Mutating a nanobody against a Streptomyces DUF4232 protein

The site on this Streptomyces DUF4232 domain-containing protein poses a mixed chemical problem. Its strands and loops offer backbone groups for hydrogen bonding, set among aromatic rings and charges of both signs. A binder has to cover the greasy parts without stranding the polar ones.

Target sequence: MAIEAGSVCTSLTDRRYEVSCGTTAFGDIRYNCTAGQRVRCPRTAAVTLRNVGRIPMAVIVVSGVREGDRRFAPPTALAPGSTVTLRPRPEGGYFFDILVRSVKPGHGVVKVLAVR

Starting nanobody: QVQLQESGGGSVQAGGSLRLSCVASGSSISLYSIDWYRQAPGKQRELVAGIKTNGRTNYGDFVKGRFTISRDNAKNTVYLQMDSLKPEDTAVYYCAAIKKLKNGGSIWYWGHGTQVTVSS

Predicted structure:
């Protein structure tokens, strides 16, 4: 499944878990590339998110230049009503995932505004 | 909900070995892909090793054949055998259980971490 503008990610409680706001089969968050494809999937340069719920959220980018270089960025705070634009690390690398979690008890809701 | 507890960390001299354990409770570990990640002070949490529900494994680039991940479903445990340890391997090591959802997303459950310290 590919992340796209309009996608909604939800999280229920502030626990030791995170929910994926997107997923990739291989390579990039936007494209469901399977093992065995010979052409590299296009890369996602940026994803813009808005916290459309009432609970503060943390957002974590999972990125890298290849599957063996999979890294979690430090959490980015995303207050209710706020917007953030996320980019892979290093620049030019792949988005493997975007994880969200509620920072306080409650139902957290994050909306994807743009995918470039 | 699955809960994970890491153990087996500690101090060791360079060139030594450690075996980390990730014990699951509240659910069968066989239902999850399991990853080990590590985080040193001031650095990003990075992939060490993963094992899928079908037994396929993958490793972070820095591992270079030194570590081996394995799964023992009967003991509800995943292991990380770490050999030829270097000071650069000093970090807190975390296990994660990943449940895939029908919509293509996933839920990640984390353990508390275990400290590994490798001295020269």
């Amino acid at each position: 499944m590919a992340i796209e503008a309009g996608s909604v990610c939800t999280s229920l409680t502030d626990r030791r878990y995170e929910v994926s706001c997107g997923t990739t089969a291989f390579g990039d968050i936007r494209y469901n590339c399977t093992a065995g494809q010979r052409v590299r999937c296009p890369r996602t340069a940026a994803v813009t998110l808005r916290n459309v719920g009432r609970i503060p959220m943390a957002v974590i980018v999972v990125s890298g230049v290849r599957e063996g270089d999979r890294r979690f960025a430090p959490p980015t705070a995303l207050a209710p009503g706020s917007t953030v634009t996320l980019r892979p690390r290093p620049e030019g690398g792949y988005f493997f995932d975007i994880l969200v979690r509620s920072v306080k008890p409650g139902h957290g809701v994050v909306k994807v505004l743009a995918v470039r | 909900q699955v809960q994970l507890q890491e153990s087996g960390g500690g101090s060791v001299q360079a060139g030594g070995s450690l075996r980390l354990s990730c014990v699951a409770s509240g659910s069968s570990i066989s239902l999850y892909s399991i990853d080990w990640y590590r985080q040193a002070p001031g650095k990003q949490r990075e992939l060490v090793a993963g094992i899928k529900t079908n037994g396929r494994t993958n490793y972070g680039d820095f591992v270079k054949g030194r570590f081996t991940i394995s799964r023992d479903n009967a003991k509800n445990t995943v292991y990380l055998q770490m050999d030829s340890l270097k000071p650069e391997d000093t970090a807190v090591y975390y296990c994660a259980a990943i449940k895939k959802l029908k919509n293509g997303g996933s839920i990640w459950y984390w353990g508390h971490g275990t400290q590994v310290t490798v001295s020269s």

Numbering runs sequentially along each chain, not by an antibody scheme. All structures and binding effects described here are computed, not measured.

At the start, the nanobody's CDR3 loop makes backbone hydrogen bonds to target Glu18 and Ser20, with side chains against target Tyr17, Phe72 and Leu99. Its framework binds the target stretch from Arg66 to Phe72. Each mutant is made from, and compared with, the best design so far, called the incumbent. Mutations always refer to the nanobody.

Mutant 1. Ile107Asn changes a CDR3 residue that rests against target Tyr17. Predicted affinity falls sharply, and the model finds no reliable placement for the nanobody. Asparagine is similar in size but polar, so the likely cost is the loss of a hydrocarbon surface against the tyrosine ring.

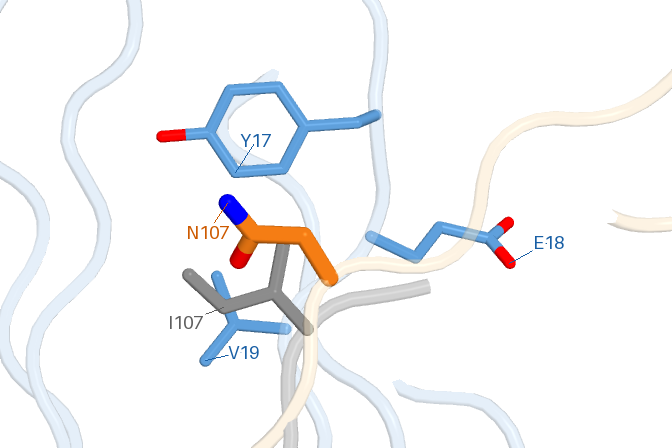
Ile107Asn near target Tyr17, Glu18 and Val19, with the old side chain gray, the new one orange and target residues blue. Dashes in these pictures mark polar contacts in a single prediction; the text follows the consensus of the predictions, so the two can differ.

Mutant 2. Tyr59Ser in CDR2 comes with Ser106Leu, Ile107Tyr and Trp108Glu in CDR3. Tyr59 grazes target Gly68, Ser106 shares a backbone hydrogen bond with target Ser20, and Ile107 meets target Tyr17. Trp108 bonds to the backbone of target Glu18 and lies against target Phe72 and Leu99. The mutant comes out far behind in the prediction, with no dependable pose. A carboxylate seems ill suited to those hydrophobic neighbours, though the blame cannot be divided.

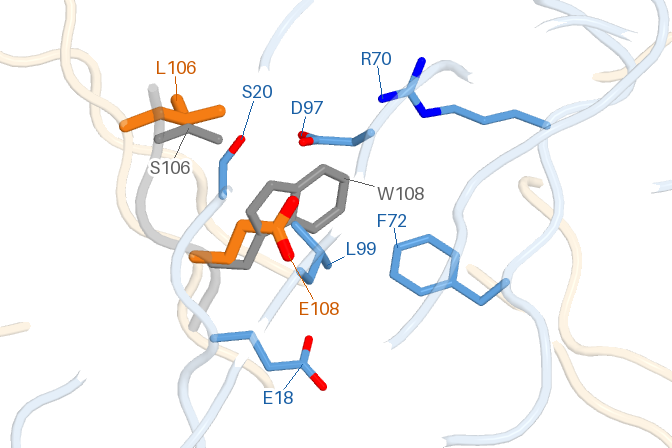
Trp108Glu and Ser106Leu laid onto the incumbent's pose, with target Glu18, Ser20, Phe72 and Leu99.

Mutant 3. Tyr109Trp enlarges another CDR3 side chain lying on target Tyr17. Predicted affinity is essentially unchanged. Tryptophan keeps the contact, while the hydrogen bond from nanobody His112 to target Arg16 disappears. Either large aromatic appears to serve here, and the incumbent stays.

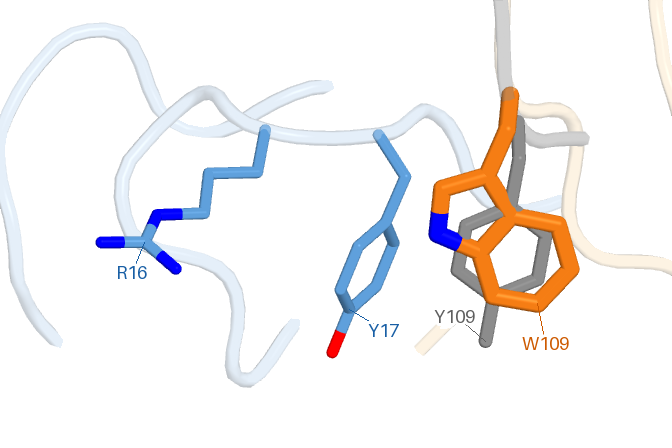
Tyr109Trp beside target Arg16 and Tyr17.

Mutant 4. Trp108Lys, on its own, replaces the indole that covers target Phe72 and Leu99. By the model, this nanobody is much less likely to bind, and its position becomes uncertain. Lysine could still offer a backbone hydrogen bond to target Glu18, so the inference is that a flexible, charged chain cannot stand in for a broad nonpolar ring.

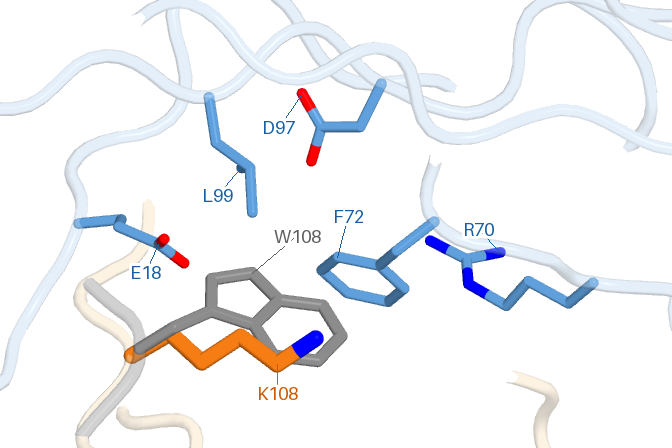
Trp108Lys laid onto the incumbent's pose, among target Glu18, Arg70, Phe72 and Leu99.

Mutant 5. The mutations are Asn58Asp, Tyr59Ile, Gly104Arg and Ser106Asp. Asn58 and Tyr59 brush target Glu67 and Gly68 respectively, Gly104 skims target Met1 and Thr23, and Ser106 pairs with the backbone of target Ser20. The set is predicted to weaken binding greatly. No trustworthy complex emerges, so repulsion between Asp58 and target Glu67 is only one candidate cause.

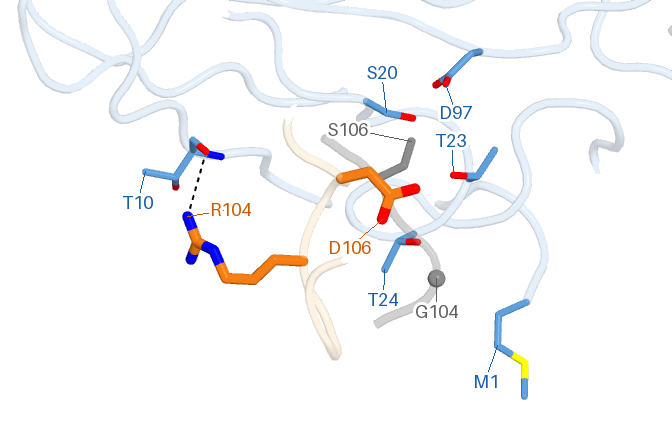
Ser106Asp and Gly104Arg near target Met1, Ser20, Thr23 and Thr24.

Mutant 6. Leu31Ser and Ile34Thr in CDR1 and Lys52Arg in CDR2 alter residues without lasting target contact, while Trp108Arg alters the ring on target Phe72 and Leu99. The combination is expected to hurt, and the pose is unresolved. A positive charge at 108 echoes mutant 4, although the drop is smaller and other mutations are present.

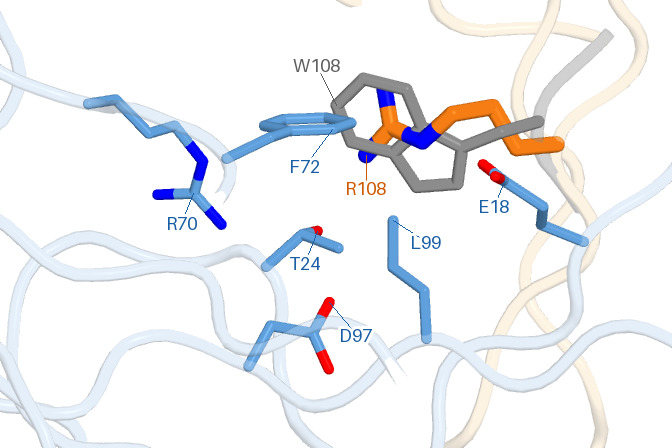
Trp108Arg among target Glu18, Arg70, Phe72 and Leu99.

Mutant 7. Gly105Ile adds a side chain where CDR3 lightly touches target Ser20. It comes out ahead in the prediction and becomes the incumbent. Isoleucine reaches target Val19, Ser20 and Gly22, though only loosely. It may add a little nonpolar cover, or its branching may steady the loop in the extended shape that backbone pairing needs.

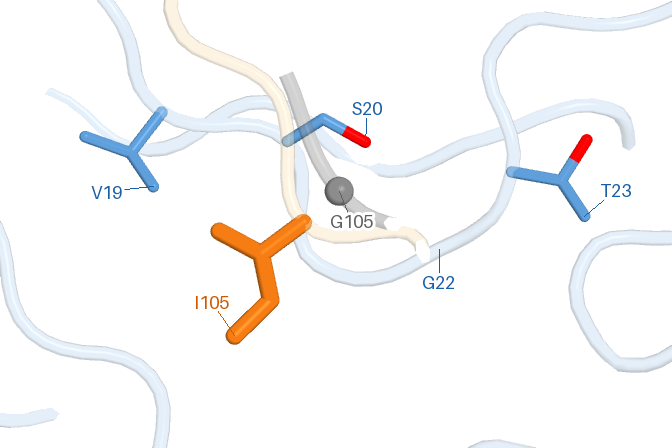
Gly105Ile alongside target Val19, Ser20, Gly22 and Thr23.

Mutant 8. Lys99Glu reverses a CDR3 charge that has no persistent partner on the target. Predicted affinity falls. Glu99 finds no partner either, but nanobody Lys52 now sits near the like charge of target Arg70. An indirect rearrangement may be responsible, since direct contacts at 99 explain nothing.

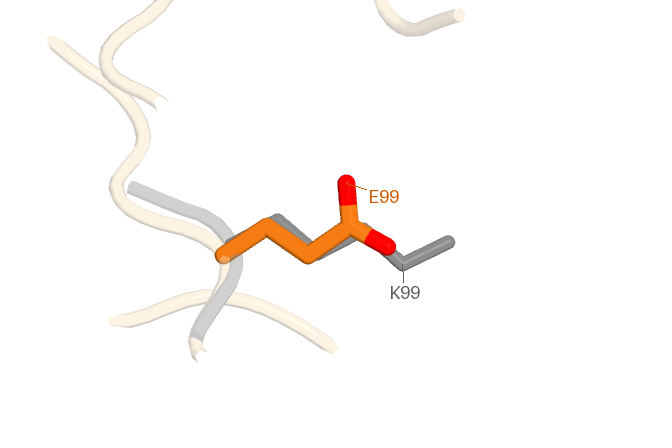
Lys99Glu, with no target residue close enough to be drawn.

Mutant 9. Tyr59Phe, Ile98Gln, Gly104Ala and Trp108His are combined. The first three positions graze target Gly68, Thr24 and Thr23 respectively, and Trp108 now leans on target Thr24 as well as Phe72 and Leu99. The prediction puts this mutant far behind and cannot settle on a pose. Histidine is aromatic, but it may be too small and polar for the patch; the other mutations could also contribute.

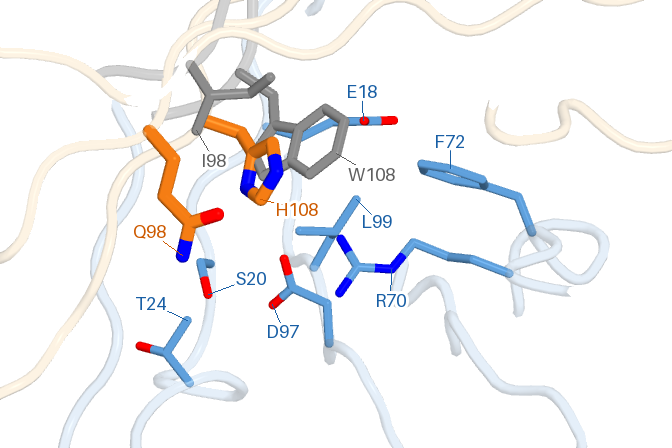
Trp108His and Ile98Gln near target Thr24, Arg70, Phe72 and Leu99.

Mutant 10. Ile98Tyr, Asn103Ile, Ile105Tyr and Ile107Val all lie in CDR3. Ile98 brushes target Thr24, Asn103 has no regular contact, Ile105 skims target Val19, Ser20 and Gly22, and Ile107 rests on target Tyr17. Together they are expected to hurt badly. With no credible pose, crowding by the new tyrosines and the shorter reach of valine remain guesses.

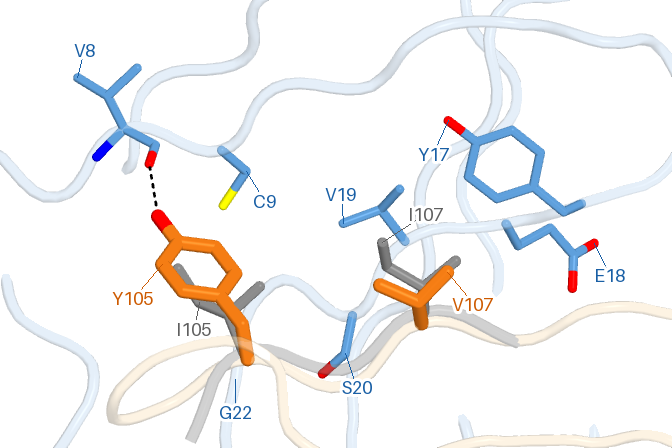
Ile105Tyr and Ile107Val near target Tyr17, Val19, Ser20 and Gly22.

Mutant 11. Asn58Lys, at the fringe of target Glu67, joins Ile107Val, Trp108Arg and Tyr109Glu. Ile107 and Tyr109 share target Tyr17, and Trp108 covers target Thr24, Phe72 and Leu99. Predicted affinity drops steeply, and the docking is unreliable. Trading both rings for charges probably strips away much of the loop's hydrophobic contact, more than any attraction at 58 could repay.

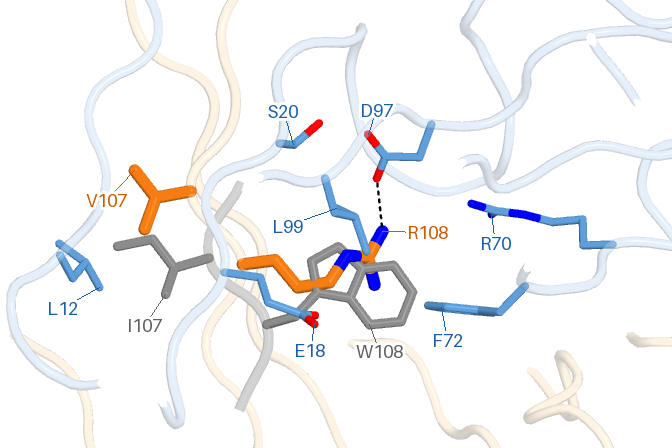
Trp108Arg and Ile107Val near target Leu12, Glu18, Phe72 and Leu99.

Mutant 12. Tyr109His changes the ring that accompanies Ile107 on target Tyr17. This is predicted to weaken binding, although histidine still lies against the tyrosine. Taken with mutant 3, the result suggests that a large, fairly nonpolar ring suits this position better than a small polar one.

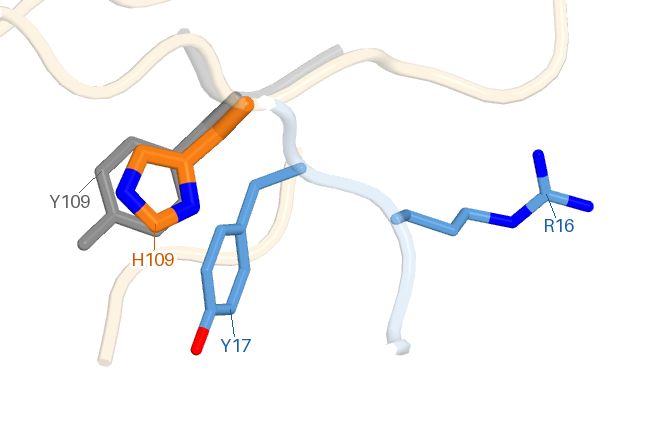
Tyr109His beside target Arg16 and Tyr17.

Mutant 13. Asn58Asp, Gly104Ser, Ile107Met and Tyr109Trp are tested together. Asn58 and Gly104 lightly touch target Glu67 and Thr23 respectively, and the other two sit on target Tyr17. By the model, binding becomes far less likely. Met107 and Trp109 keep their contact, Ser104 grazes target Met1, Gly22 and Thr23, and Asp58 lies close to the negative charge of target Glu67. That repulsion is a plausible cause, as is methionine's extra flexibility. Trp109 is less suspect, having been neutral alone.

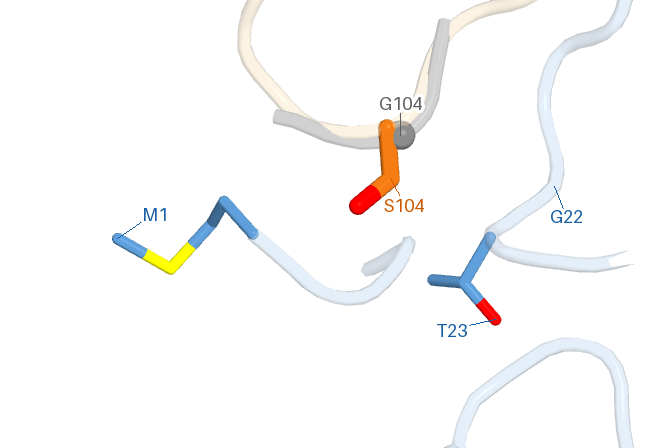
Gly104Ser near target Met1, Gly22 and Thr23.

Mutant 14. This one carries Asn58Leu, Lys100Gly, Ile105His and Trp108Val. Asn58 brushes target Glu67, Lys100 target Asn32, and Ile105 target Val19, Ser20 and Gly22, while Trp108 lies on target Thr24, Phe72 and Leu99. It comes out behind in the prediction. Leu58 and Gly100 make no lasting contact, but His105 hydrogen-bonds to the backbone of target Val8, Ser20 and Cys21 and leans on Cys21. Framework Gln44 and Arg45 also gain contacts with target Phe72. Val108 keeps the backbone bond to target Glu18 but loses the indole's packing, which may outweigh those gains.

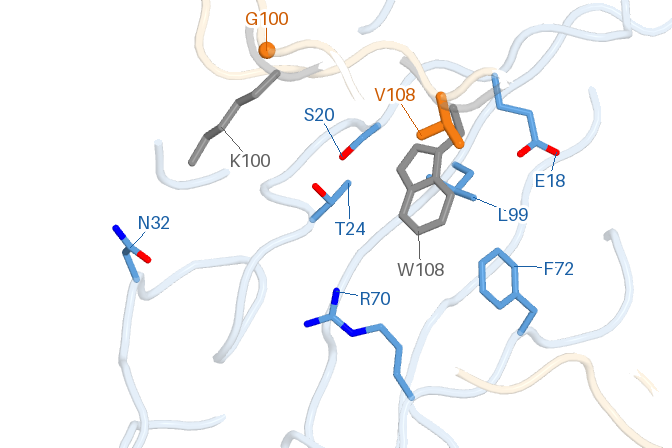
Trp108Val and Lys100Gly with target Glu18, Thr24, Asn32, Phe72 and Leu99.

Mutant 15. Ile29Ser, Ser33Arg and Ile34Thr change CDR1 residues with no stable target contact, and Lys100Arg changes one that grazes target Asn32. The set is predicted to strengthen binding, and all of it passes into the new incumbent. Arg33 lies against target Phe26, despite nearing the like charge of target Arg70. Arg100 brushes target Thr23 and Thr24, while Ser29 and Thr34 stay out of contact. A flat guanidinium group can stack on an aromatic ring, making Arg33 a plausible contributor, but this mutant does not isolate it.

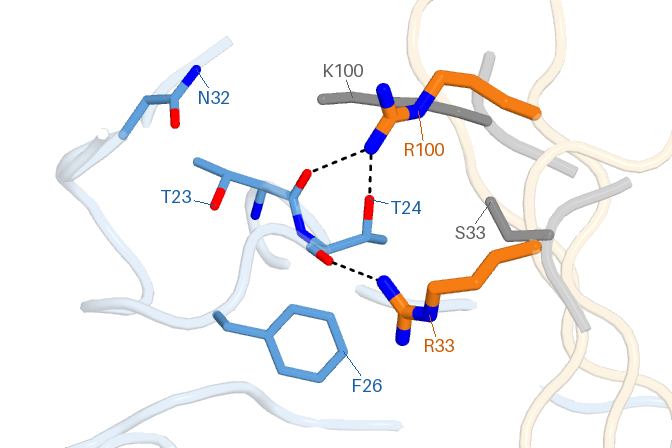
Ser33Arg and Lys100Arg near target Thr23, Thr24, Phe26 and Asn32.

Mutant 16. Tyr32Ser removes a CDR1 ring that has no consistent contact with the target. Predicted affinity falls a long way. Serine makes no contact either, so the interface offers no explanation. The tyrosine may support the binding loops, including neighbouring Arg33.

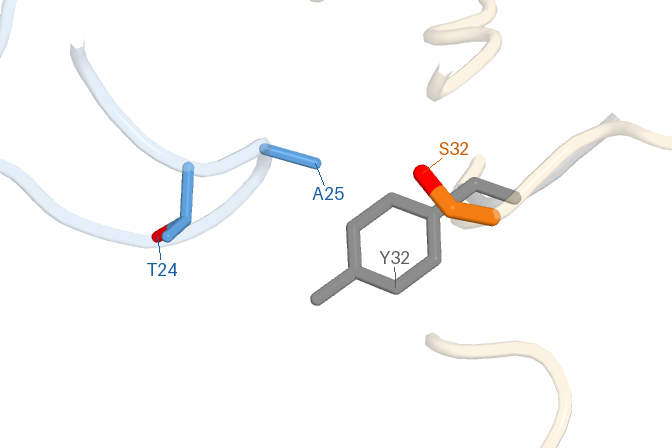
Tyr32Ser near target Thr24 and Ala25.

Mutant 17. Asp35Glu comes with Asn58Asp, Arg100Ser and Ile107Lys. Asp35 has no steady partner, Asn58 now skims target Phe26, Arg100 brushes target Thr23 and Thr24, and Ile107 meets target Tyr17. The model ranks this mutant much less likely to bind. Glu35 gains a salt bridge to target Arg70, but Asp58 again approaches target Glu67, and Ser100 loses touch. Lys107 still lies on target Tyr17, now bringing a charge with it. The new salt bridge apparently cannot offset the rest.

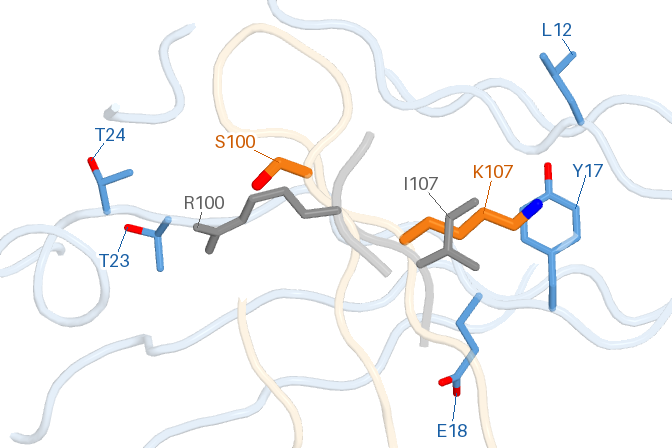
Ile107Lys and Arg100Ser near target Tyr17, Glu18, Thr23 and Thr24.

Mutant 18. Arg33Lys keeps the positive charge on the side chain that lies against target Phe26 and near target Arg70. The swap is expected to hurt, and the incumbent stands. Lysine holds no lasting contact with the target, which suggests that arginine's reach and flat head matter more than its charge.

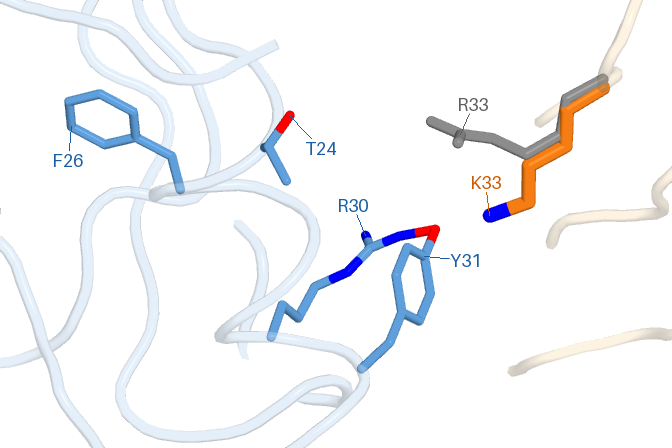
Arg33Lys near target Thr24, Phe26, Arg30 and Tyr31.

The best design is mutant 15, carrying Ile29Ser, Ser33Arg, Ile34Thr, Lys100Arg and the earlier Gly105Ile. It comes out far ahead of the starting nanobody in the prediction, with moderate confidence in the modelled interface.

Final nanobody: QVQLQESGGGSVQAGGSLRLSCVASGSSSSLYRTDWYRQAPGKQRELVAGIKTNGRTNYGDFVKGRFTISRDNAKNTVYLQMDSLKPEDTAVYYCAAIKRLKNGISIWYWGHGTQVTVSS

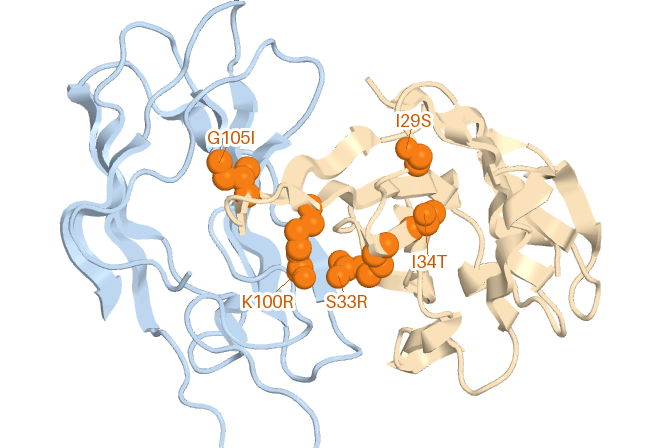
The whole final complex, with the target pale blue, the nanobody pale orange and side chains that differ from the start as orange spheres.

Against this target, the predictions favor a CDR3 that pairs its backbone with target Glu18 and Ser20 and presents substantial hydrophobic side chains. That means tryptophan at 108 for target Phe72 and Leu99, and isoleucine at 107 with tyrosine or tryptophan at 109 for target Tyr17. They also prefer isoleucine to glycine at 105, and arginine to lysine at 33, beside target Phe26.

The framework carries the rest of the modelled interface, and its contribution goes untested by mutation. Nanobody Tyr37, Gln44 and Trp110 surround target Phe72, while Arg45 and Leu47 bond to the backbone of target Phe72 and Arg70. Nanobody Glu46 and Asp61 form salt bridges with target Arg71 and Arg66 respectively.

The predictions disfavor asparagine at 107, charged or smaller residues at 108, and histidine at 109. Aspartate at 58, near target Glu67, is suspect, though never tried alone. They also favor keeping nanobody Tyr32 and Lys99, whose replacement lowers predicted affinity even though neither steadily touches the target.